Design review: an antibody Fv against an ATP synthase delta/epsilon subunit domain

The starting design is an antibody Fv that rests its first two heavy-chain binding loops on a sheet of the target, with the light chain against the adjoining loops. The target is the ATP synthase F1 complex delta/epsilon subunit N-terminal domain-containing protein from the Microgenomates group. All structures and effects on binding here are computed, not measured.

Target sequence: MDTLQVRIVSPKGEVFKGEATAVSSRNSVGNFDILPQHANFVTLVRSEKIVVRLISGKAVEFKYDLAIVHAGLGKVDIYTDVPEEMTAK

Starting design: VH: QVQLQQSGAELVRPGASVTLSCKASGYSSTFDFLHWVKQTPVHGLEWIGTIIYPISFPAYNQKFKGKAILTAGKSSSTAYMELRSLTSEDSAVYYCTGSYRDIYYWGQGTLVTVSA VL: DVVMTQTPLSLPVSLGDQASISCRSSQSHVDKNGNNYVHWYLQKPGQSPNLLIYKGKYRASGVPDRFSGSGSGTDFTLKISRVEAEDLGVYFCSQYLEFKLTFGGGTKLEIK

Computed backbone of the complex, before any changes:
């Protein structure tokens, strides 16, 4: 019953907006899944598929050289088309 | 109505630092990306960097890395730019700009004058 | 690096003339859906840049229909069908591409 509000945005504009049951990808530590009621976190995804599983059960896939994934409060905001310098520690 | 309101003009000495601000009004979540831009007669409009406002994540033009530091104050709906080690070449008008629902807004600009 | 080349640098006109300003990018701006991300601004003396045209062809709210934008790929054009005194100032094109926000050098629209 709980869902995720997923957005994919770039400085050019909004790429995707929709309701999902899960967002899955891979970061430098390994594979991860974001489900409703997840903890807050930010992670970097480099050249890996980002899979958004829609309420219908179908999956849509996105892939970017760099994406910053921000999960929190039933939301997943994914920032794309950003320079490598945004990965500075 | 969405607006970007910038801090007032600065007169500063060489070697000092200054922090400029850019406050969004409307809703605190209206901008995902805020850009900072320098304007001089010689170079025209130059992109300094971009901040992902909701998570305070900056990206810089290589030319301005180390000169500018971008941050966000989420509770105040305000983005900040610190300019360090000021020289006369830093004298300019500085703008913040961003989009909301495909409408692109600019702040009114902040004049920084670096004078001995 | 993406370079935006704007021509002419100065465009003297009489009121009522048609004006045409060109912006050329060193790289294509069109996405897979046919969208481009070139925007046009007018900066009047003492003011910040004001958006005129976004995504190459859409007029911003409150912009008169005498302003139009066209083009795709690397070549973009802003046209003013009948110049009025309030149109005078400096016009800039811009883009966000290859992770950078880039501006054209500007075109000053001024009276002959």
């Amino acid at each position: 019953m709980d869902t995720l509000q997923v957005r994919i945005v770039s400085p050019k504009g909004e790429v995707f907006k929709g309701e999902a049951t899960a967002v899955s990808s891979r970061n430098s530590v390994g594979n991860f899944d974001i489900l409703p009621q997840h903890a807050n976190f930010v992670t970097l995804v480099r050249s890996e598929k980002i899979v958004v599983r829609l309420i219908s059960g179908k999956a849509v896939e996105f892939k970017y050289d760099l994406a910053i994934v921000h999960a929190g409060l039933g939301k997943v905001d994914i920032y794309t088309d950003v320079p490598e310098e945004m990965t500075a520690k | 109505q969405v607006q970007l309101q910038q801090s007032g003009a600065e007169l500063v000495r060489p070697g000092a630092s200054v922090t400029l601000s850019c406050k969004a009004s409307g809703y605190s979540s209206t901008f995902d990306f805020l850009h900072w831009v320098k304007q001089t007669p010689v170079h025209g409009l130059e992109w300094i960097g971009t901040i992902i406002y909701p998570i305070s994540f900056p990206a810089y033009n290589q030319k301005f890395k180390g000169k500018a530091i971008l941050t966000a104050g989420k509770s105040s709906s305000t983005a900040y730019m610190e300019l360090r080690s000021l020289t006369s070449e830093d004298s300019a008008v500085y703008y913040c700009t961003g989009s909301y629902r495909d409408i692109y807004y600019w702040g009114q600009g902040t004049l920084v004058t670096v004078s001995a | 690096d993406v370079v935006m080349t704007q021509t002419p640098l100065s465009l003297p006109v009489s009121l009522g003339d048609q004006a045409s300003i060109s912006c050329r990018s060193s790289q294509s701006h069109v996405d897979k859906n046919g969208n481009n991300y070139v925007h046009w601004y007018l900066q009047k003396p003492g003011q910040s840049p004001n958006l005129l045209i976004y995504k190459g062809k859409y007029r911003a709210s409150g912009v008169p229909d005498r302003f139009s934008g066209s083009g795709s790929g690397t070549d973009f054009t802003l046209k003013i069908s009948r110049v009025e005194a309030e149109d005078l100032g400096v016009y800039f094109c811009s883009q966000y591409l290859e992770f950078k926000l880039t501006f054209g050098g500007g075109t000053k629209l001024e009276i002959k």

The prefixes H: and L: mark the binder's heavy and light chains, and unprefixed residues belong to the target. Numbering is sequential along each chain, not a standard antibody scheme.

H:Asp32 forms a salt bridge with Arg7, and H:Phe33 lies across Val9, Ser10, Pro11 and Tyr79. H:Ile52 and H:Ile55 also meet Tyr79, while H:Phe57 and H:Ala59 reach Met86. L:Tyr37 and L:Tyr96 touch Lys12, and L:Phe99 covers Asp81 to Pro83. Each variant is built on the best design so far and compared with it.

With H:p.Phe33Ser + H:p.Ala59Ile, predicted affinity falls. The small serine keeps none of the ring's contacts, and the bulkier isoleucine leaves Pro83 and Met86, only grazing Val42. The binder adopts a different pose, and either substitution could be responsible.

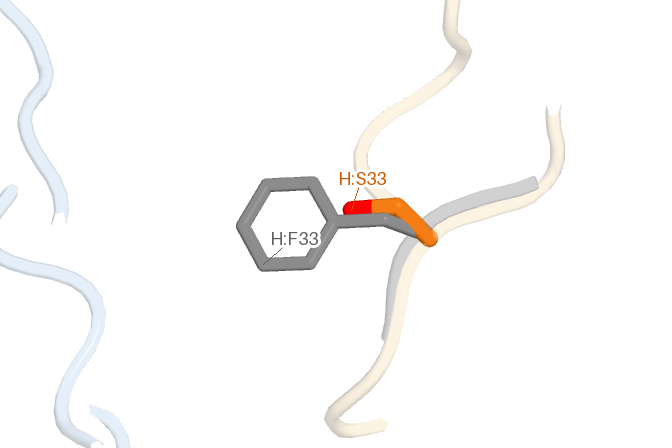
H:p.Phe33Ser, with the old binder laid onto the new pose, the old side chain gray and the new orange; target residues, blue in these close-ups, are too distant to be drawn. In every panel, a dashed line is a polar contact in that particular model; the text follows the consensus of the predictions, so the two can differ.

The H:p.Ile55Arg + H:p.Ala59Pro variant shows greatly reduced binding in the model. Proline keeps alanine's contacts, but arginine gives up His70 and Tyr79 as the pose shifts, and H:Asp32 also loses Tyr79. A long, charged side chain probably suits this largely nonpolar patch poorly.

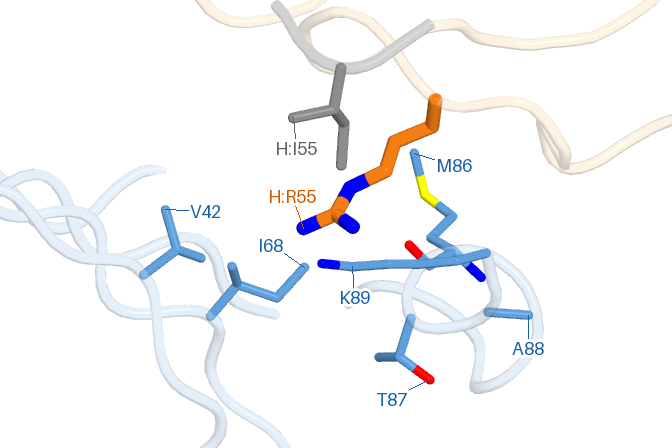
H:p.Ile55Arg near Val42, Ile68 and Met86, with the old binder laid onto the new pose.

If the binder takes H:p.Phe33Tyr + H:p.Tyr104Phe + L:p.Leu97Met, the complex is predicted to form less readily. H:Tyr33 keeps the ring contacts and adds hydrogen bonds to the Val9 and Thr80 backbone. The other two positions remain marginal, and L:Tyr96 loses its hydrogen bond to the Asp81 backbone. Added hydrogen bonds evidently do not guarantee a gain.

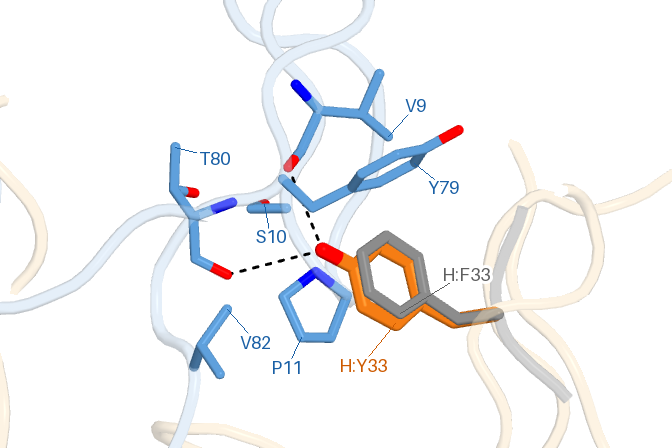
H:p.Phe33Tyr beside Val9, Pro11, Tyr79 and Thr80.

With H:p.Phe33Leu + H:p.Ala59Gln + L:p.Tyr37Met, affinity is expected to decrease sharply. The variant removes rings from Pro11 and Lys12 and puts a longer, polar side chain where alanine meets Met86. It cannot be placed reliably on the target, so its contacts offer no explanation.

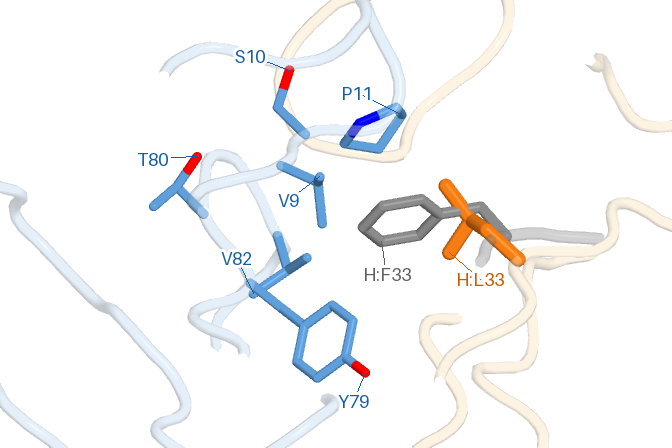
H:p.Phe33Leu near Val9, Pro11 and Tyr79, with the variant laid onto the earlier pose.

Through H:p.Ala59Gln + L:p.Leu97Pro + L:p.Phe99Tyr, predicted affinity drops steeply, again with no dependable pose. Glutamine may crowd Pro83 and Met86, or proline may distort the light-chain loop that covers Asp81 to Pro83.

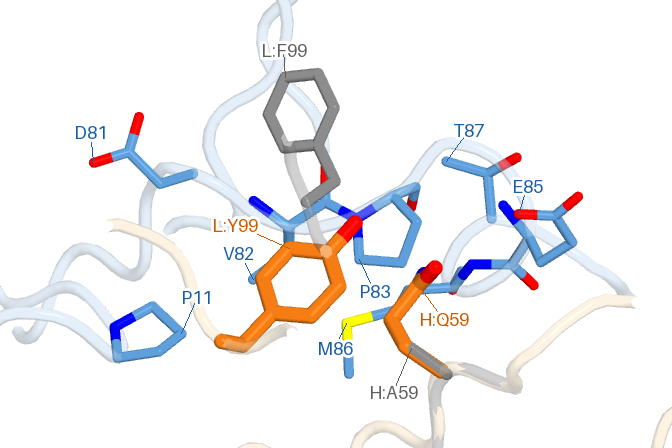
L:p.Phe99Tyr and H:p.Ala59Gln near Pro83 and Met86, with the variant laid onto the earlier pose.

The H:p.Pro58Ala + L:p.Asn33Asp + L:p.Tyr96Thr variant shows improved predicted binding and becomes the best design so far. Threonine surrenders the tyrosine's contacts with Pro11 and Asp81, and the other two positions make little or no contact before or after. The gains appear nearby: L:Asp31 forms a salt bridge with Lys12, L:Phe99 trades Asp81 for Pro11, and H:Thr50 meets Met86. Removing the bulky ring may let its neighbors settle, though no substitution is tested alone.

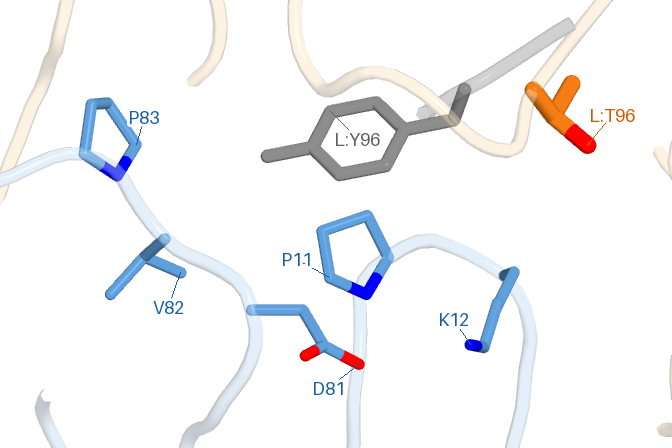
L:p.Tyr96Thr beside Pro11, Lys12 and Asp81.

If the binder undergoes H:p.Phe33Leu + L:p.Asp31Gly, the modelled complex forms far less readily. Of the broad surface under the phenyl ring, leucine reaches only Pro11, and glycine cannot keep the salt bridge with Lys12. Both losses plausibly contribute.

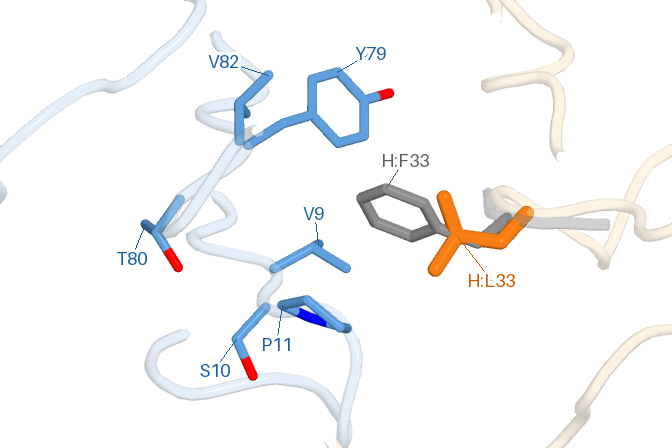
H:p.Phe33Leu beside Val9, Pro11, Tyr79 and Val82.

With H:p.Ile52Asn + H:p.Ile55Ala, expected affinity decreases greatly. Asparagine keeps Tyr79 but loses Met86, and alanine is too short for His70 and Tyr79. H:Phe33 slips from Val9 and Ser10 toward Met86, and H:Tyr104 loses a hydrogen bond to the Pro11 backbone. A new hydrogen bond from H:Asp32 to Tyr79 does not compensate, suggesting that this patch needs nonpolar bulk.

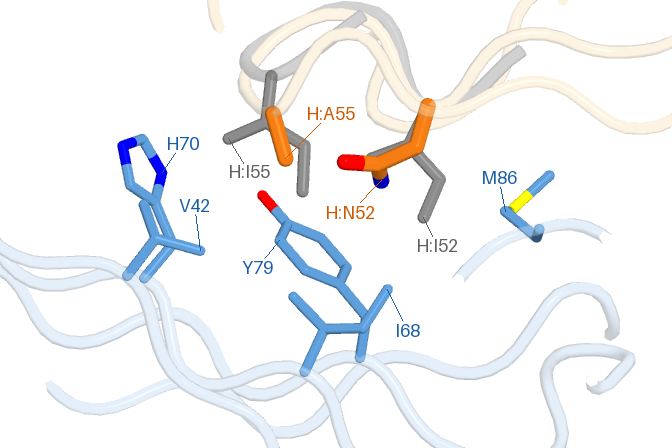
H:p.Ile52Asn and H:p.Ile55Ala beside His70, Tyr79 and Met86.

Through H:p.Phe57Val + H:p.Ala58Val, predicted affinity holds about steady. H:Val57 keeps Met86 but gives up Ile68 and Thr87, while H:Val58 stays peripheral. The ring's extra reach seems to add little, and the variant is not kept.

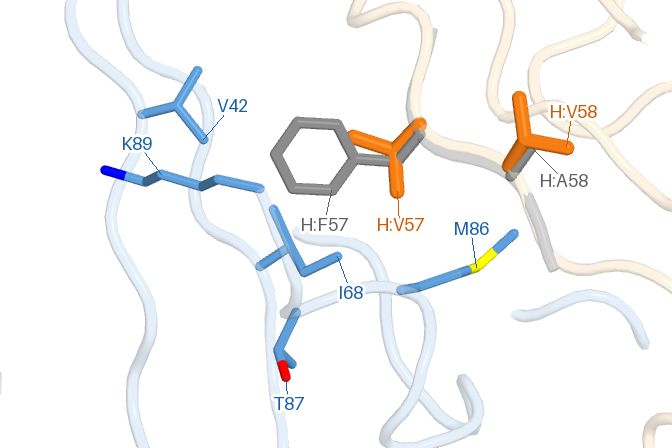
H:p.Phe57Val and H:p.Ala58Val near Ile68, Met86 and Thr87.

The H:p.His35Val + L:p.Tyr37Gln variant shows much weaker computed binding. Glutamine only brushes Lys12, where the ring lay against the lysine, and H:Tyr104 loses its bond to Pro11. H:His35 makes no lasting target contact, but its replacement could disturb the binder's own packing.

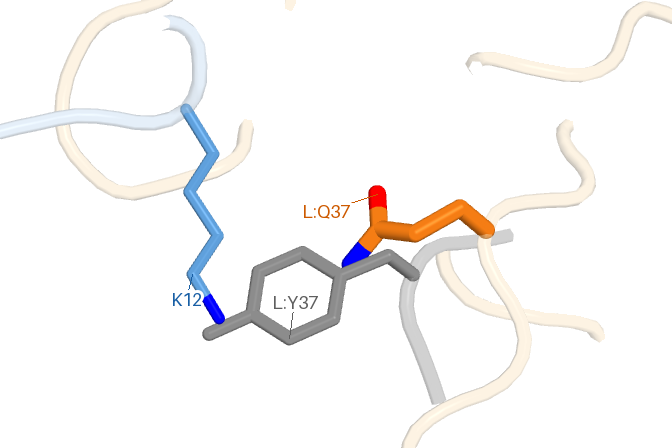
L:p.Tyr37Gln beside Lys12.

If the binder takes H:p.Phe33Arg + H:p.Asp102Gln + L:p.Tyr37Ala, the complex is predicted to form much less readily, and no trustworthy pose emerges. The variant puts a charge on the mostly nonpolar Val9 and Pro11 surface and removes both a ring and an acid from around Lys12, any of which could be costly.

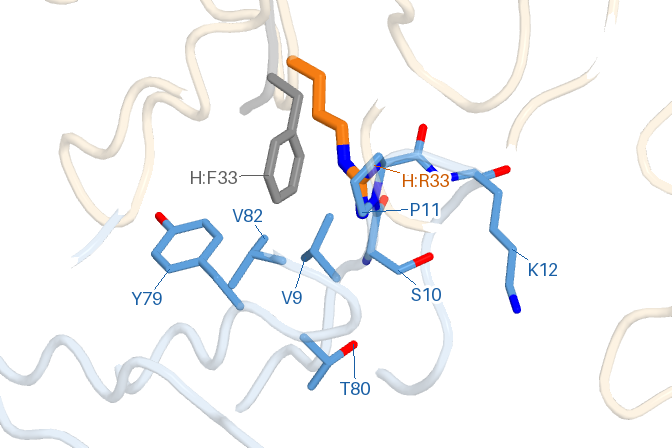
H:p.Phe33Arg near Val9, Pro11 and Tyr79, with the variant laid onto the earlier pose.

With H:p.Ala58Gly + L:p.Phe99Tyr, affinity is expected to decrease. Glycine gains a backbone hydrogen bond with Met86 and tyrosine a hydrogen bond with Glu85, but the ring leaves Val82 and H:Tyr104 loses its bond to Pro11. The new polar contacts apparently do not repay those losses.

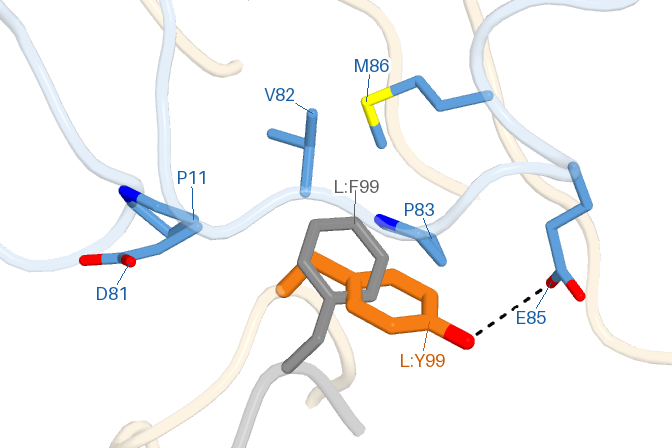
L:p.Phe99Tyr beside Val82, Pro83, Glu85 and Met86.

Through H:p.Pro54Lys + H:p.Ser99Ile, predicted affinity rises, and both substitutions are carried forward in the best design so far. Where proline only skimmed Tyr79, lysine forms a salt bridge with Asp77, despite the like charges of Arg7 and Lys75 nearby. Isoleucine lies against Lys12, probably using its hydrocarbon stem, where serine hardly reached Pro11. H:Phe57 also gains Val42.

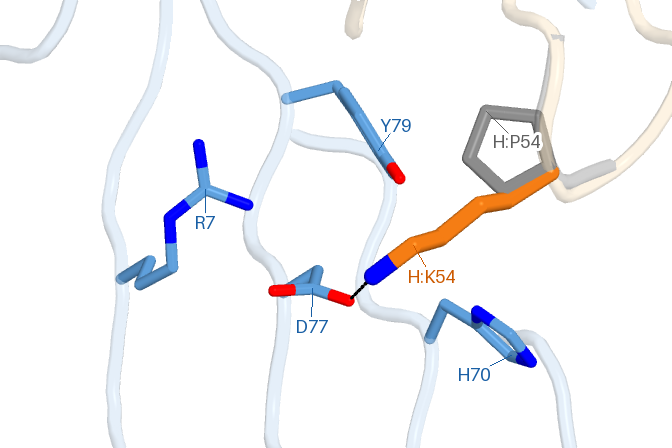
H:p.Pro54Lys among Arg7, His70, Asp77 and Tyr79.

The H:p.Tyr104Asp + L:p.Gly56Ala + L:p.Phe99Tyr variant shows reduced binding in the model. Aspartate loses the hydrogen bond to the Pro11 backbone, and L:Tyr99 lets go of Val82 and Met86. L:Ala56 stays off the target, and added contacts from H:Ala59 to Pro83 and L:Thr96 to Lys12 do not make up the difference.

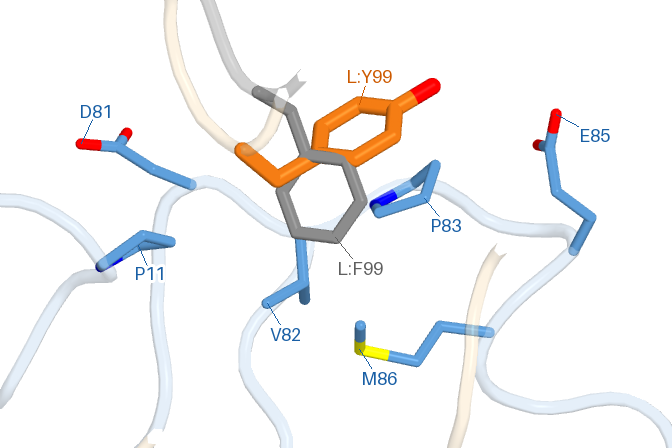
L:p.Phe99Tyr near Pro11, Val82, Pro83 and Met86.

If the binder undergoes H:p.Arg101Pro + L:p.Phe99Tyr, the complex is expected to form about as readily. Proline edges up to Gly13 and Glu14, where arginine had no lasting contact, while tyrosine retains only Pro83. The contacts do not explain why that loss costs so little. The variant is not kept.

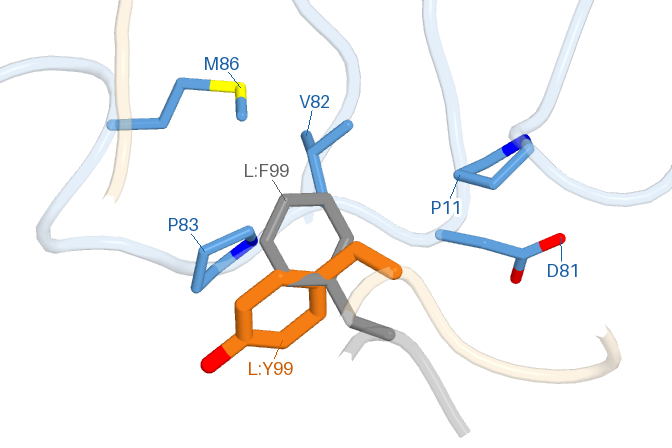
L:p.Phe99Tyr near Pro11, Asp81 and Pro83.

With H:p.Ile51Thr + H:p.Ile99Ser, predicted affinity decreases sharply. Restoring serine removes the contact with Lys12 even though H:Lys54 remains, which supports a role for H:Ile99. Position H:51 hardly touches Met86 in either form, but threonine might weaken the loop's internal support, so the cause is not isolated.

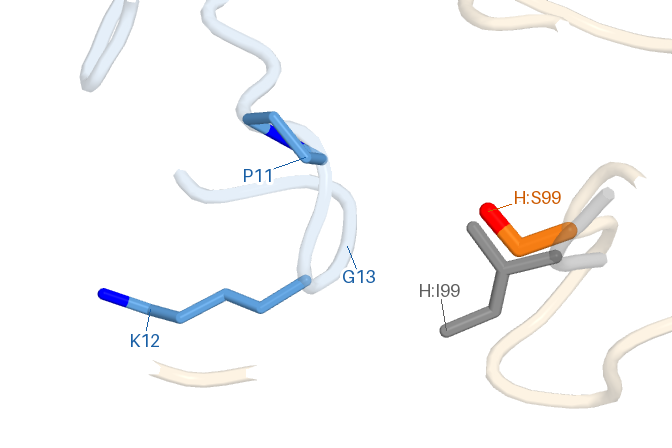
H:p.Ile99Ser near Pro11, Lys12 and Gly13.

Through H:p.Phe57Leu + H:p.Arg101Pro, computed affinity stays about level. Leucine only grazes Ile68 and Met86, losing most of the ring's coverage, while the proline variant gains a backbone hydrogen bond with Glu14. The effects may cancel or both be small, and neither substitution is retained.

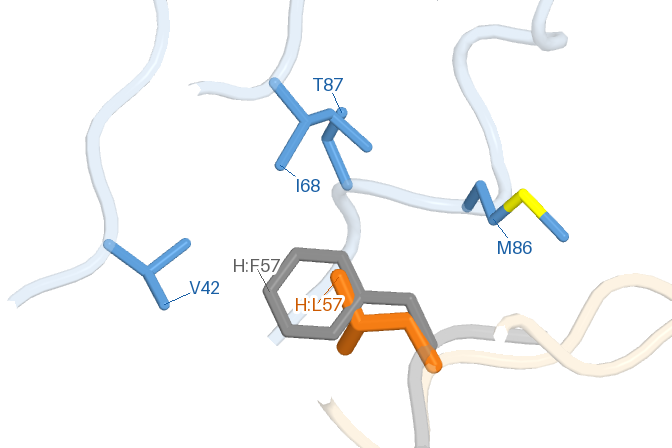
H:p.Phe57Leu near Val42, Ile68, Met86 and Thr87.

The H:p.Ile55Leu + H:p.Arg101Pro + L:p.Phe99Tyr variant shows essentially unchanged predicted binding and is not adopted. Leucine preserves the contacts with His70 and Tyr79, as suits a nonpolar side chain of the same size. H:Pro101 again bonds to the Glu14 backbone, perhaps offsetting the retreat of L:Tyr99 to Pro83 alone.

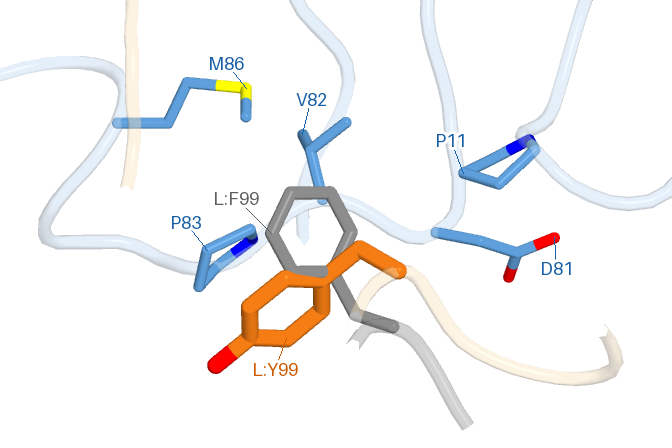
L:p.Phe99Tyr near Val82, Pro83 and Met86.

The best design overall carries H:p.Pro54Lys + H:p.Pro58Ala + H:p.Ser99Ile + L:p.Asn33Asp + L:p.Tyr96Thr. It is predicted to bind far better than the start, with a confidently modelled interface.

Final design: VH: QVQLQQSGAELVRPGASVTLSCKASGYSSTFDFLHWVKQTPVHGLEWIGTIIYKISFAAYNQKFKGKAILTAGKSSSTAYMELRSLTSEDSAVYYCTGIYRDIYYWGQGTLVTVSA VL: DVVMTQTPLSLPVSLGDQASISCRSSQSHVDKDGNNYVHWYLQKPGQSPNLLIYKGKYRASGVPDRFSGSGSGTDFTLKISRVEAEDLGVYFCSQTLEFKLTFGGGTKLEIK

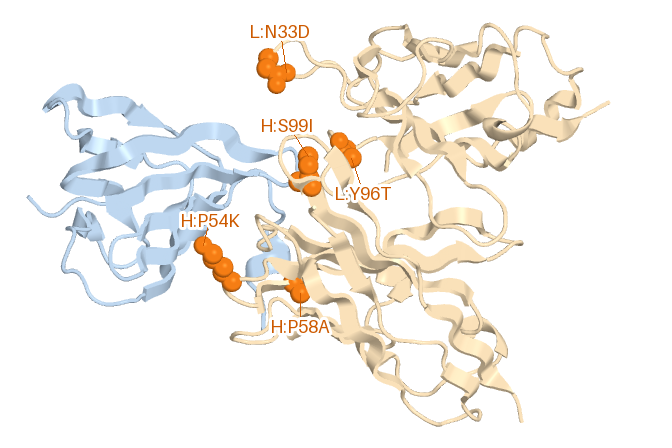
The whole final complex, with the target pale blue, the binder pale orange and the side chains that differ from the start as orange spheres.

For this target, the predictions favor a nonpolar center with charged partners at its edges, although every variant combines substitutions and single-position lessons are inferences. The center wants phenylalanine at H:33 over Val9, Pro11 and Tyr79, with aliphatic bulk at H:52 and H:55, where leucine also serves. Lys12 is best surrounded by an acid at L:31, a ring at L:37 and isoleucine at H:99. The favored design also pairs H:Asp32 with Arg7 and H:Lys54 with Asp77, and keeps the hydrogen bond from H:Tyr104 to the Pro11 backbone.

Around Pro83 and Met86, the predictions favor a small residue at H:59 and phenylalanine at L:99, where tyrosine at best breaks even. A small side chain at L:96 accompanies a gain, and H:57 tolerates smaller nonpolar residues. The changes to avoid are shrinking or charging the central side chains, stripping the partners of Lys12, and giving up close packing for extra hydrogen bonds.